Designing a minibinder against pertussis toxin subunit 5

The target is subunit 5 of pertussis toxin, from Bordetella pertussis.

Target sequence: GLPTHLYKNFTVQELALKLKGKNQEFCLTAFMSGRSLVRACLSDAGHEHDTWFDTMLGFAISAYALKSRIALTVEDSPYPGTPGDLLELQICPLNGYCE

Starting binder sequence: MSLEEQIEEIKKLLEENDIKGIVVPFGKDKKKAKFRLSDQKEWNEVTDMTLEELLEEVIEALEER

In silico complex, binder last:
């Protein structure tokens, strides 16, 4: 598969939910001072009857609302300029750092 | 559980410095969610859970310490 990357101690700067035809997609932009922004998305395509998309969206919204530090795992997109695929999201201690 | 309640529960769990993280995978293969208490070396893995169920497992683990 395509390369994956782990980004620790970022925060969610932006979270957007979009409809793409019959499917939902959310994208987040992760920020850490001194580092390039990281953009990653998750779609419910192929998972339309799976509640896990809603669980993951709720978790991402929670990270954004709490302004928590996060760690995220992103698989590169094959298309230049396109956000990667969000594979994993960690919410880290509110008054500490991701380990 | 409403979204606001979920946010508040996550906040409470993470303010105590007893938790190193809560991890939610977004993979196609029903990968396990994970959490780790501050006194643990390994992640606790849980499967096929809603966010509410995951948070309940974290609370239960904290209460058992």
């Amino acid at each position: 598969g395509l390369p994956t990357h782990l980004y620790k101690n970022f925060t969610v700067q932006e979270l957007a939910l979009k409809l793409k035809g019959k499917n939902q997609e959310f994208c987040l932009t992760a920020f850490m001072s001194g580092r390039s922004l990281v953009r990653a998305c998750l779609s419910d395509a192929g998972h339309e009857h799976d509640t896990w998309f809603d669980t993951m969206l709720g978790f991402a919204i929670s990270a954004y609302a709490l302004k928590s530090r996060i760690a995220l795992t992103v698989e590169d997109s094959p298309y230049p300029g396109t956000p990667g695929d969000l594979l994993e999201l960690q919410i880290c201690p509110l008054n500490g750092y991701c380990e | 559980m409403s979204l606001e309640e979920q946010i508040e529960e996550i906040k409470k769990l993470l303010e105590e410095n007893d938790i190193k993280g809560i991890v939610v995978p977004f993979g196609k293969d029903k990968k396990k969610a994970k959490f780790r208490l501050s006194d643990q070396k390994e992640w606790n893995e849980v499967t096929d859970m809603t966010l509410e169920e995951l948070l309940e497992e974290v609370i239960e683990a904290l209460e058992e310490r």

All structures and binding effects here are computed rather than measured, and may not hold in an experiment.

1. Q: In the starting binder, our first template, helix residue I7 rests against target S62, A65 and L66, and loop residue K20 forms a salt bridge with target E99. Strand residue V24 touches target M56 and F59 and pairs backbones with L89. What does I7V/K20E/V24A do?
A: It is predicted to impair binding, and no reliable pose emerges. Smaller side chains may loosen the packing, and glutamate may repel target E99.

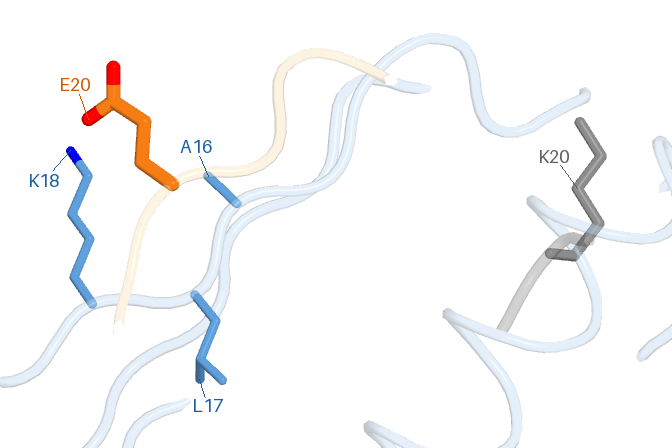
K20E with target A16, L17 and K18, showing the old side chain in gray, the new one in orange and target residues in blue. Here and below, any dashes link polar atoms that lie close in one sampled model; the text follows the consensus of the predictions, so the two can differ.

2. Q: Binder E15, on the first helix, contacts target L94. In the loops, I19 grazes target P93 and K28 meets target H47. How does E15Y/I19W/K28H fare?
A: It scores below the template. Its placement is uncertain, so contacts cannot explain the drop.

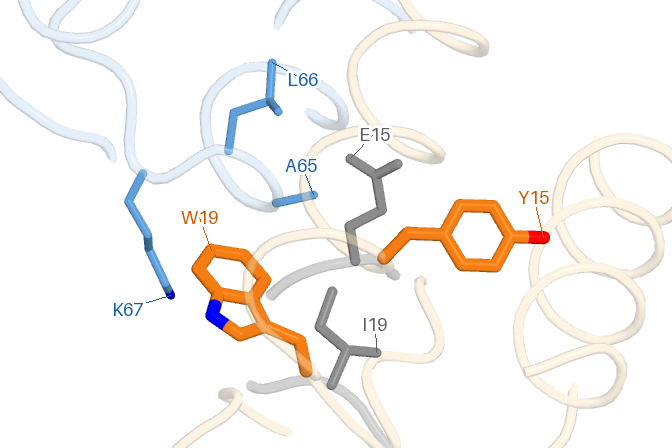
I19W and E15Y with target A65, L66 and K67.

3. Q: Binder N17, on the first helix, only brushes target P93 and N95, while V24 lies against target M56 and F59. What about N17L/V24R?
A: The predicted effect is negative, with no dependable pose. A long, charged arginine plausibly suits that hydrophobic patch poorly, though its effect is not isolated.

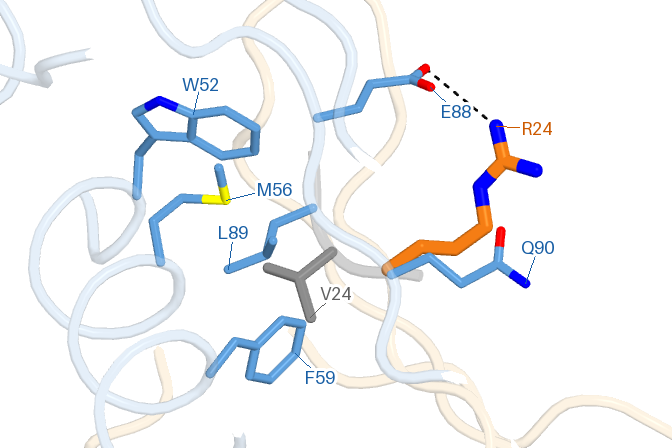
V24R with target W52, M56, F59 and L89.

4. Q: K11F/N17R/V23E changes binder N17 again, along with helix residue K11, which touches target L66 and L94, and strand residue V23, which touches target E88 and Q90. Which way does it go?
A: This variant is predicted to bind more weakly and cannot be placed with confidence. Repulsion between binder E23 and target E88 is one possible cause.

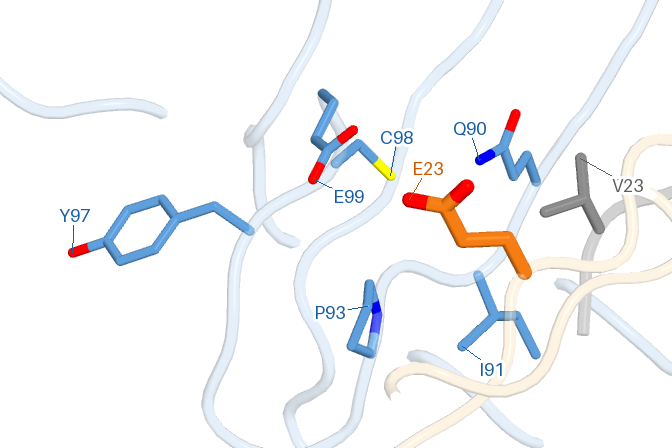
V23E with target Q90, I91, P93 and E99.

5. Q: Binder L14, on the first helix, sits against target I91, P93 and L94. Loop residue G21 skims target Q90 and I91, and I7 meets target S62, A65 and L66. What follows from I7V/L14R/G21W?
A: The design scores below the template, its pose unresolved. Arginine may bring charge into a nonpolar patch, and tryptophan may not fit where glycine does.

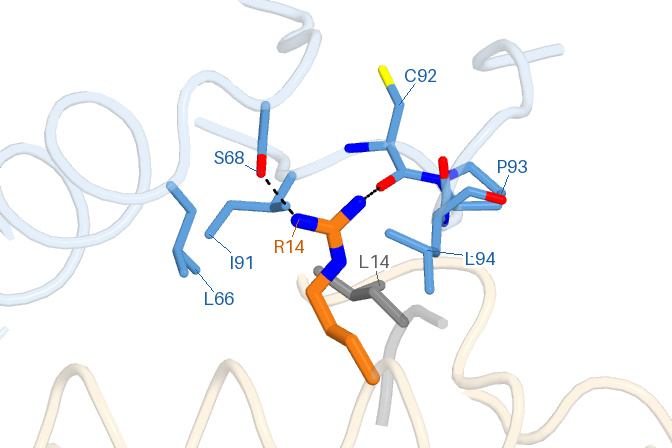
L14R with target L66, I91, P93 and L94.

6. Q: L14Y/K20A/P25R replaces that same leucine, the lysine paired with target E99, and a strand proline that touches and hydrogen-bonds to target W52. What would you expect?
A: It is predicted to improve binding and becomes the template. Binder Y14 contacts target I91 through L94 and hydrogen-bonds to the I91 backbone, while R25 forms a salt bridge with target E88. Binder A20 gives up the bridge to target E99, and K11 loses target L94. The new polar contacts may outweigh these losses, but no single mutation can be credited.

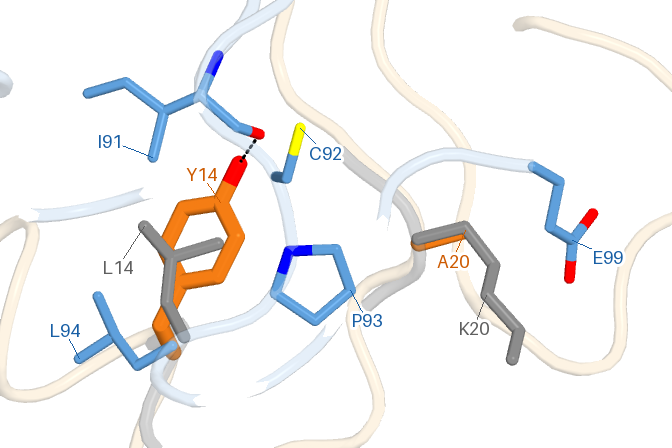
L14Y and K20A with target I91, C92, P93, L94 and E99.

7. Q: Binder strand residue I22 leans on target F59 and pairs backbones with I91. Does I22M matter?
A: The variant is predicted to bind more tightly and is carried forward. M22 keeps both contacts while the first helix adjusts: Y14, for example, gains target L66, and I7 trades target A65 and L66 for I61. Flexible, unbranched methionine may settle more easily against the aromatic ring.

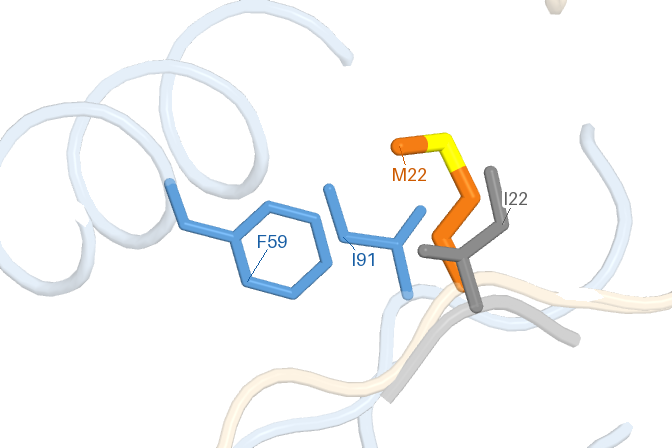
I22M with target F59 and I91.

8. Q: Binder I7 now touches target I61 and S62, and M22 pairs with target I91. Strand residue F26 contacts target L42, H47 and W52 and pairs backbones with L87. Where does I7V/M22P/F26K land?
A: Far below the template, without a trustworthy pose. Proline has no backbone NH, so at position 22 it probably disrupts the pairing between binder and target strands.

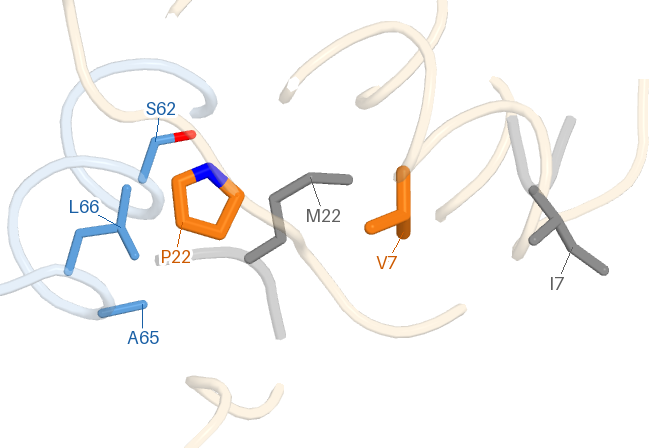
M22P and I7V with target S62, A65 and L66.

9. Q: What if F26P alone replaces the binder ring that lies against target L42, H47 and W52?
A: The mutation is predicted to impair binding. P26 touches target L42, W52, M56 and L87, but the backbone hydrogen bond with L87 disappears. Nonpolar contact apparently does not make up for the lost strand pairing.

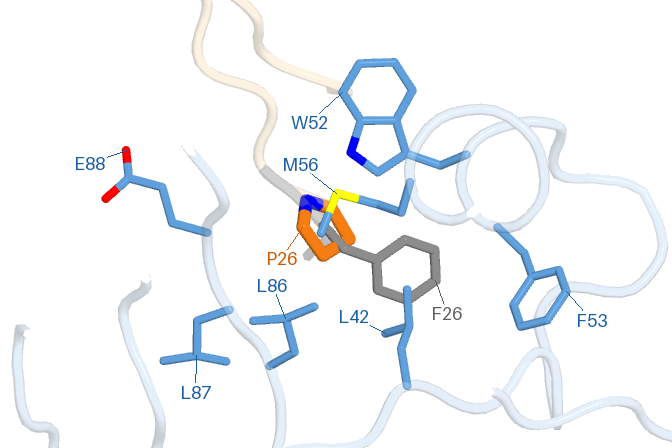
F26P with target L42, W52, M56 and L87.

10. Q: I7T/I19V shortens two binder isoleucines, the first against target I61 and S62, the second just reaching target P93. What is the effect?
A: The predicted effect is strongly negative. T7 keeps its neighbors and adds a hydrogen bond to the backbone of target G58, but V19 makes no lasting contact, and binder R36 loses its salt bridge with target E99. The new bond may not repay the loss of that bridge and of hydrophobic bulk.

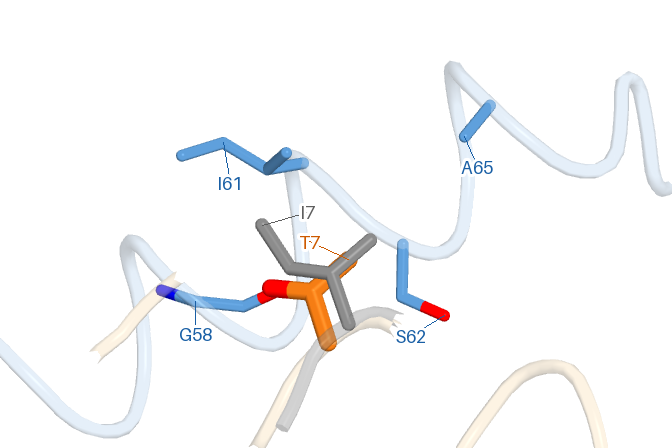
I7T with target G58, I61, S62 and A65.

11. Q: Binder L51, on the second helix, touches target T55 and G58, and its backbone hydrogen-bonds to T55. I19Y/M22Y/L51Q changes it along with the residues beside target P93 and F59. How does this compare?
A: It is predicted to bind much more weakly, and its pose is uncertain. Tyrosine might crowd target F59, but any of the three mutations could be responsible.

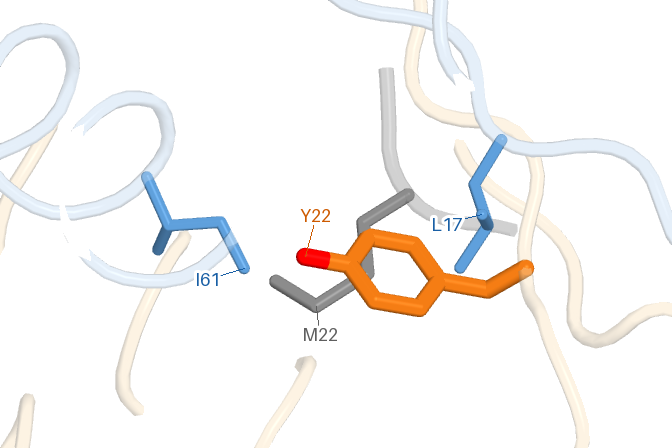
M22Y with target L17 and I61.

12. Q: And L51Q by itself, changing only the leucine against target T55 and G58?
A: It also scores far below the template, with no reliable placement, so this mutation suffices for a large loss. Glutamine could offer the same backbone hydrogen bond, which suggests that leucine's hydrophobic side chain matters, either at the interface or in the binder's own fold.

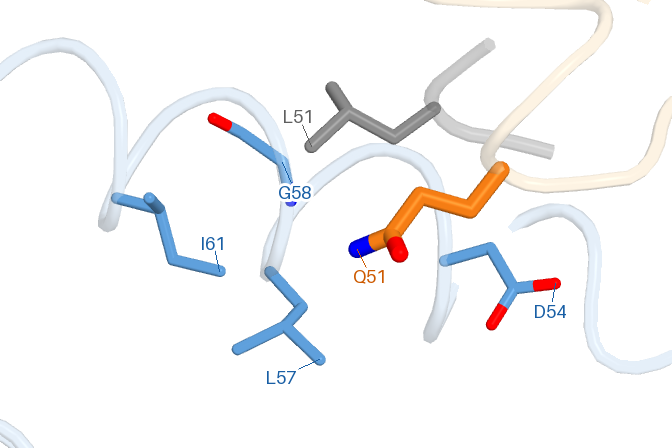
L51Q with target D54, L57, G58 and I61.

13. Q: Binder I7 meets target I61 and S62, Y14 touches target L66 and hydrogen-bonds to I91, and V24 covers target W52, M56 and F59. What does I7M/Y14V/V24S bring?
A: It is predicted to impair binding severely and yields no convincing pose. Valine cannot supply tyrosine's hydrogen bond, and polar serine probably suits the hydrophobic patch poorly.

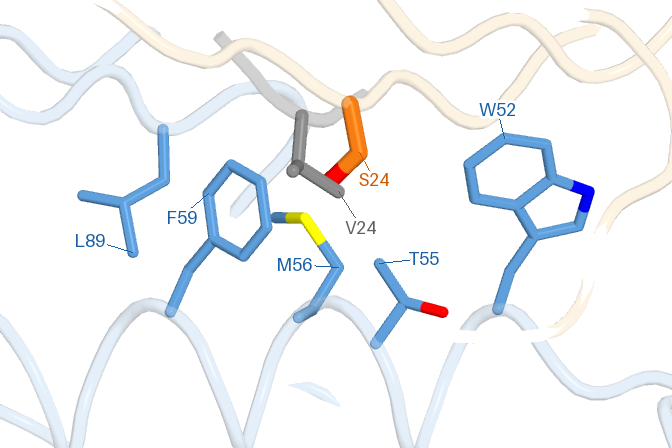
V24S with target W52, M56, F59 and L89.

14. Q: F26K/R36K puts lysine in place of the binder's ring against target L42, H47 and W52, and of its second-strand arginine paired with target E99. Up or down?
A: It scores far above the template and replaces it. K26 lies along target W52 and L87 and, unlike proline, keeps the L87 backbone bond. K36 retains the salt bridge and now also rests against target E99. Lysine's long carbon chain may suit the tryptophan surface, though neither mutation is tested alone. The loss in round 8 thus likely owes more to the mutations accompanying F26K there.

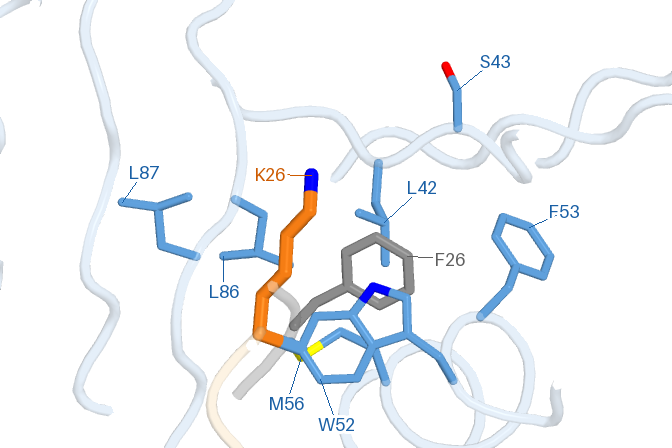
F26K with target L42, W52 and L87.

15. Q: Binder N17 now has no persistent target contact, while V24 touches target T55, M56 and F59. What happens with N17H/V24A?
A: The pair is predicted to impair binding. H17 also finds no steady partner. A24 keeps its backbone bond with target L89 and its contact with F59 but loses T55 and M56. Thinner packing may explain the drop, despite new contacts elsewhere.

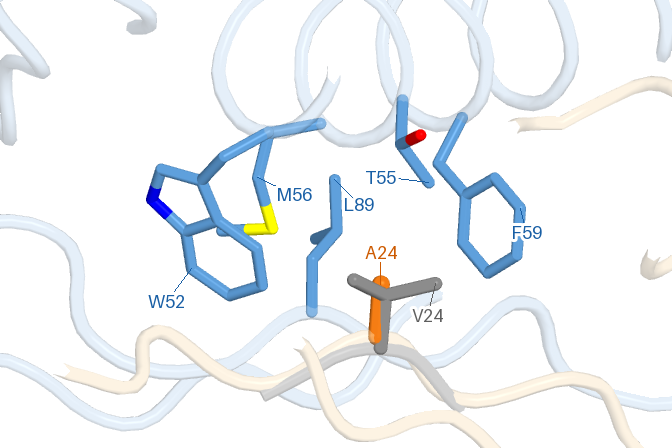
V24A with target T55, M56, F59 and L89.

16. Q: K11V/V23I/V24A combines that same alanine mutation with changes at binder K11, now against target A65 and L66, and V23, against target E88 and Q90. What is your guess?
A: This design is predicted to bind more tightly and becomes the template. V11 and I23 keep those partners, but the pose shifts. A24 reaches target M56 as well as F59, and Y14 gains target P93, L94 and a hydrogen bond to the C92 backbone, while binder I10 loosens its contacts. The accompanying mutations may reseat the binder so that alanine is large enough.

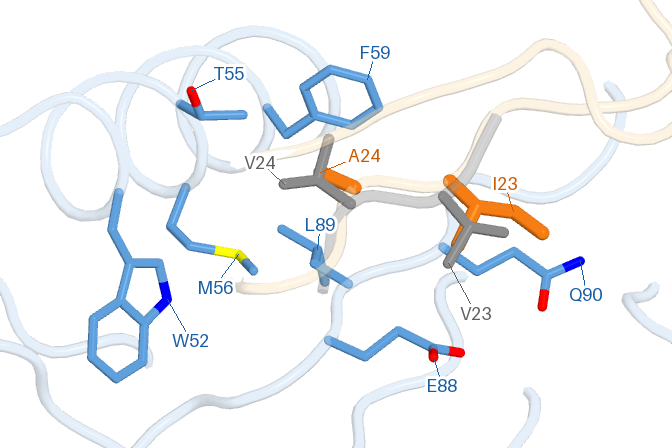
V24A and V23I with target M56, F59, E88 and Q90.

17. Q: Binder I10, on the first helix, now only grazes target S62. The backbone of loop residue K31 hydrogen-bonds to target T51, and L51 touches target D54 and bonds to it through its backbone. How does I10N/K31S/L51K do?
A: The predicted effect is large and negative. In a shifted pose, N10 hydrogen-bonds to target S62 and K51 forms a salt bridge with target D54, but S31 makes no steady contact and Y14 loses target C92 and P93. As in round 12, removing hydrophobic helix residues may cost more than polar replacements return.

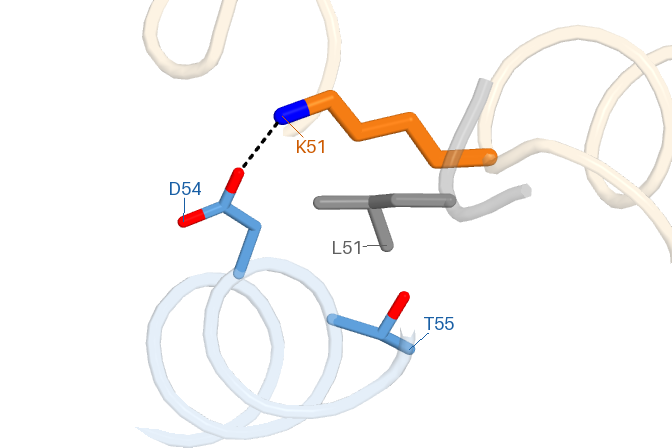
L51K with target D54 and T55.

The best design overall comes from round 16 and scores far above the start. It carries K11V/L14Y/K20A/I22M/V23I/V24A/P25R/F26K/R36K.

Final binder sequence: MSLEEQIEEIVKLYEENDIAGMIARKGKDKKKAKFKLSDQKEWNEVTDMTLEELLEEVIEALEER

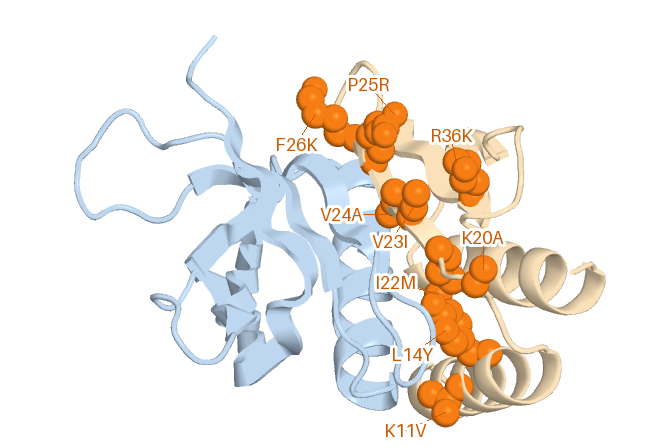
The final complex, with the target in pale blue, the binder in pale orange and side chains that differ from the start as orange spheres.

What does this target want from a binder? The predictions favor a strand whose positions 22, 24 and 26 pair backbones with target I91, L89 and L87. Methionine at 22 and a small nonpolar residue at 24 cover target F59 and M56, with alanine favored only alongside V11 and I23. Arginine at 25 complements target E88, and lysine at 26, introduced together with lysine at 36, lies against target W52.

On the binder's helices, the predictions favor tyrosine at 14, which combines packing with hydrogen bonds to the backbone of target I91 and C92. They also favor hydrophobic residues at 7 and 11, facing target I61, A65 and L66, and leucine at 51.

They disfavor proline at binder positions 22 and 26 and polar replacements at 51. Less certainly, since these mutations come in groups, they also disfavor polar residues at 7, 10 and 24, arginine or valine at 14, and acidic residues facing target E88 or E99.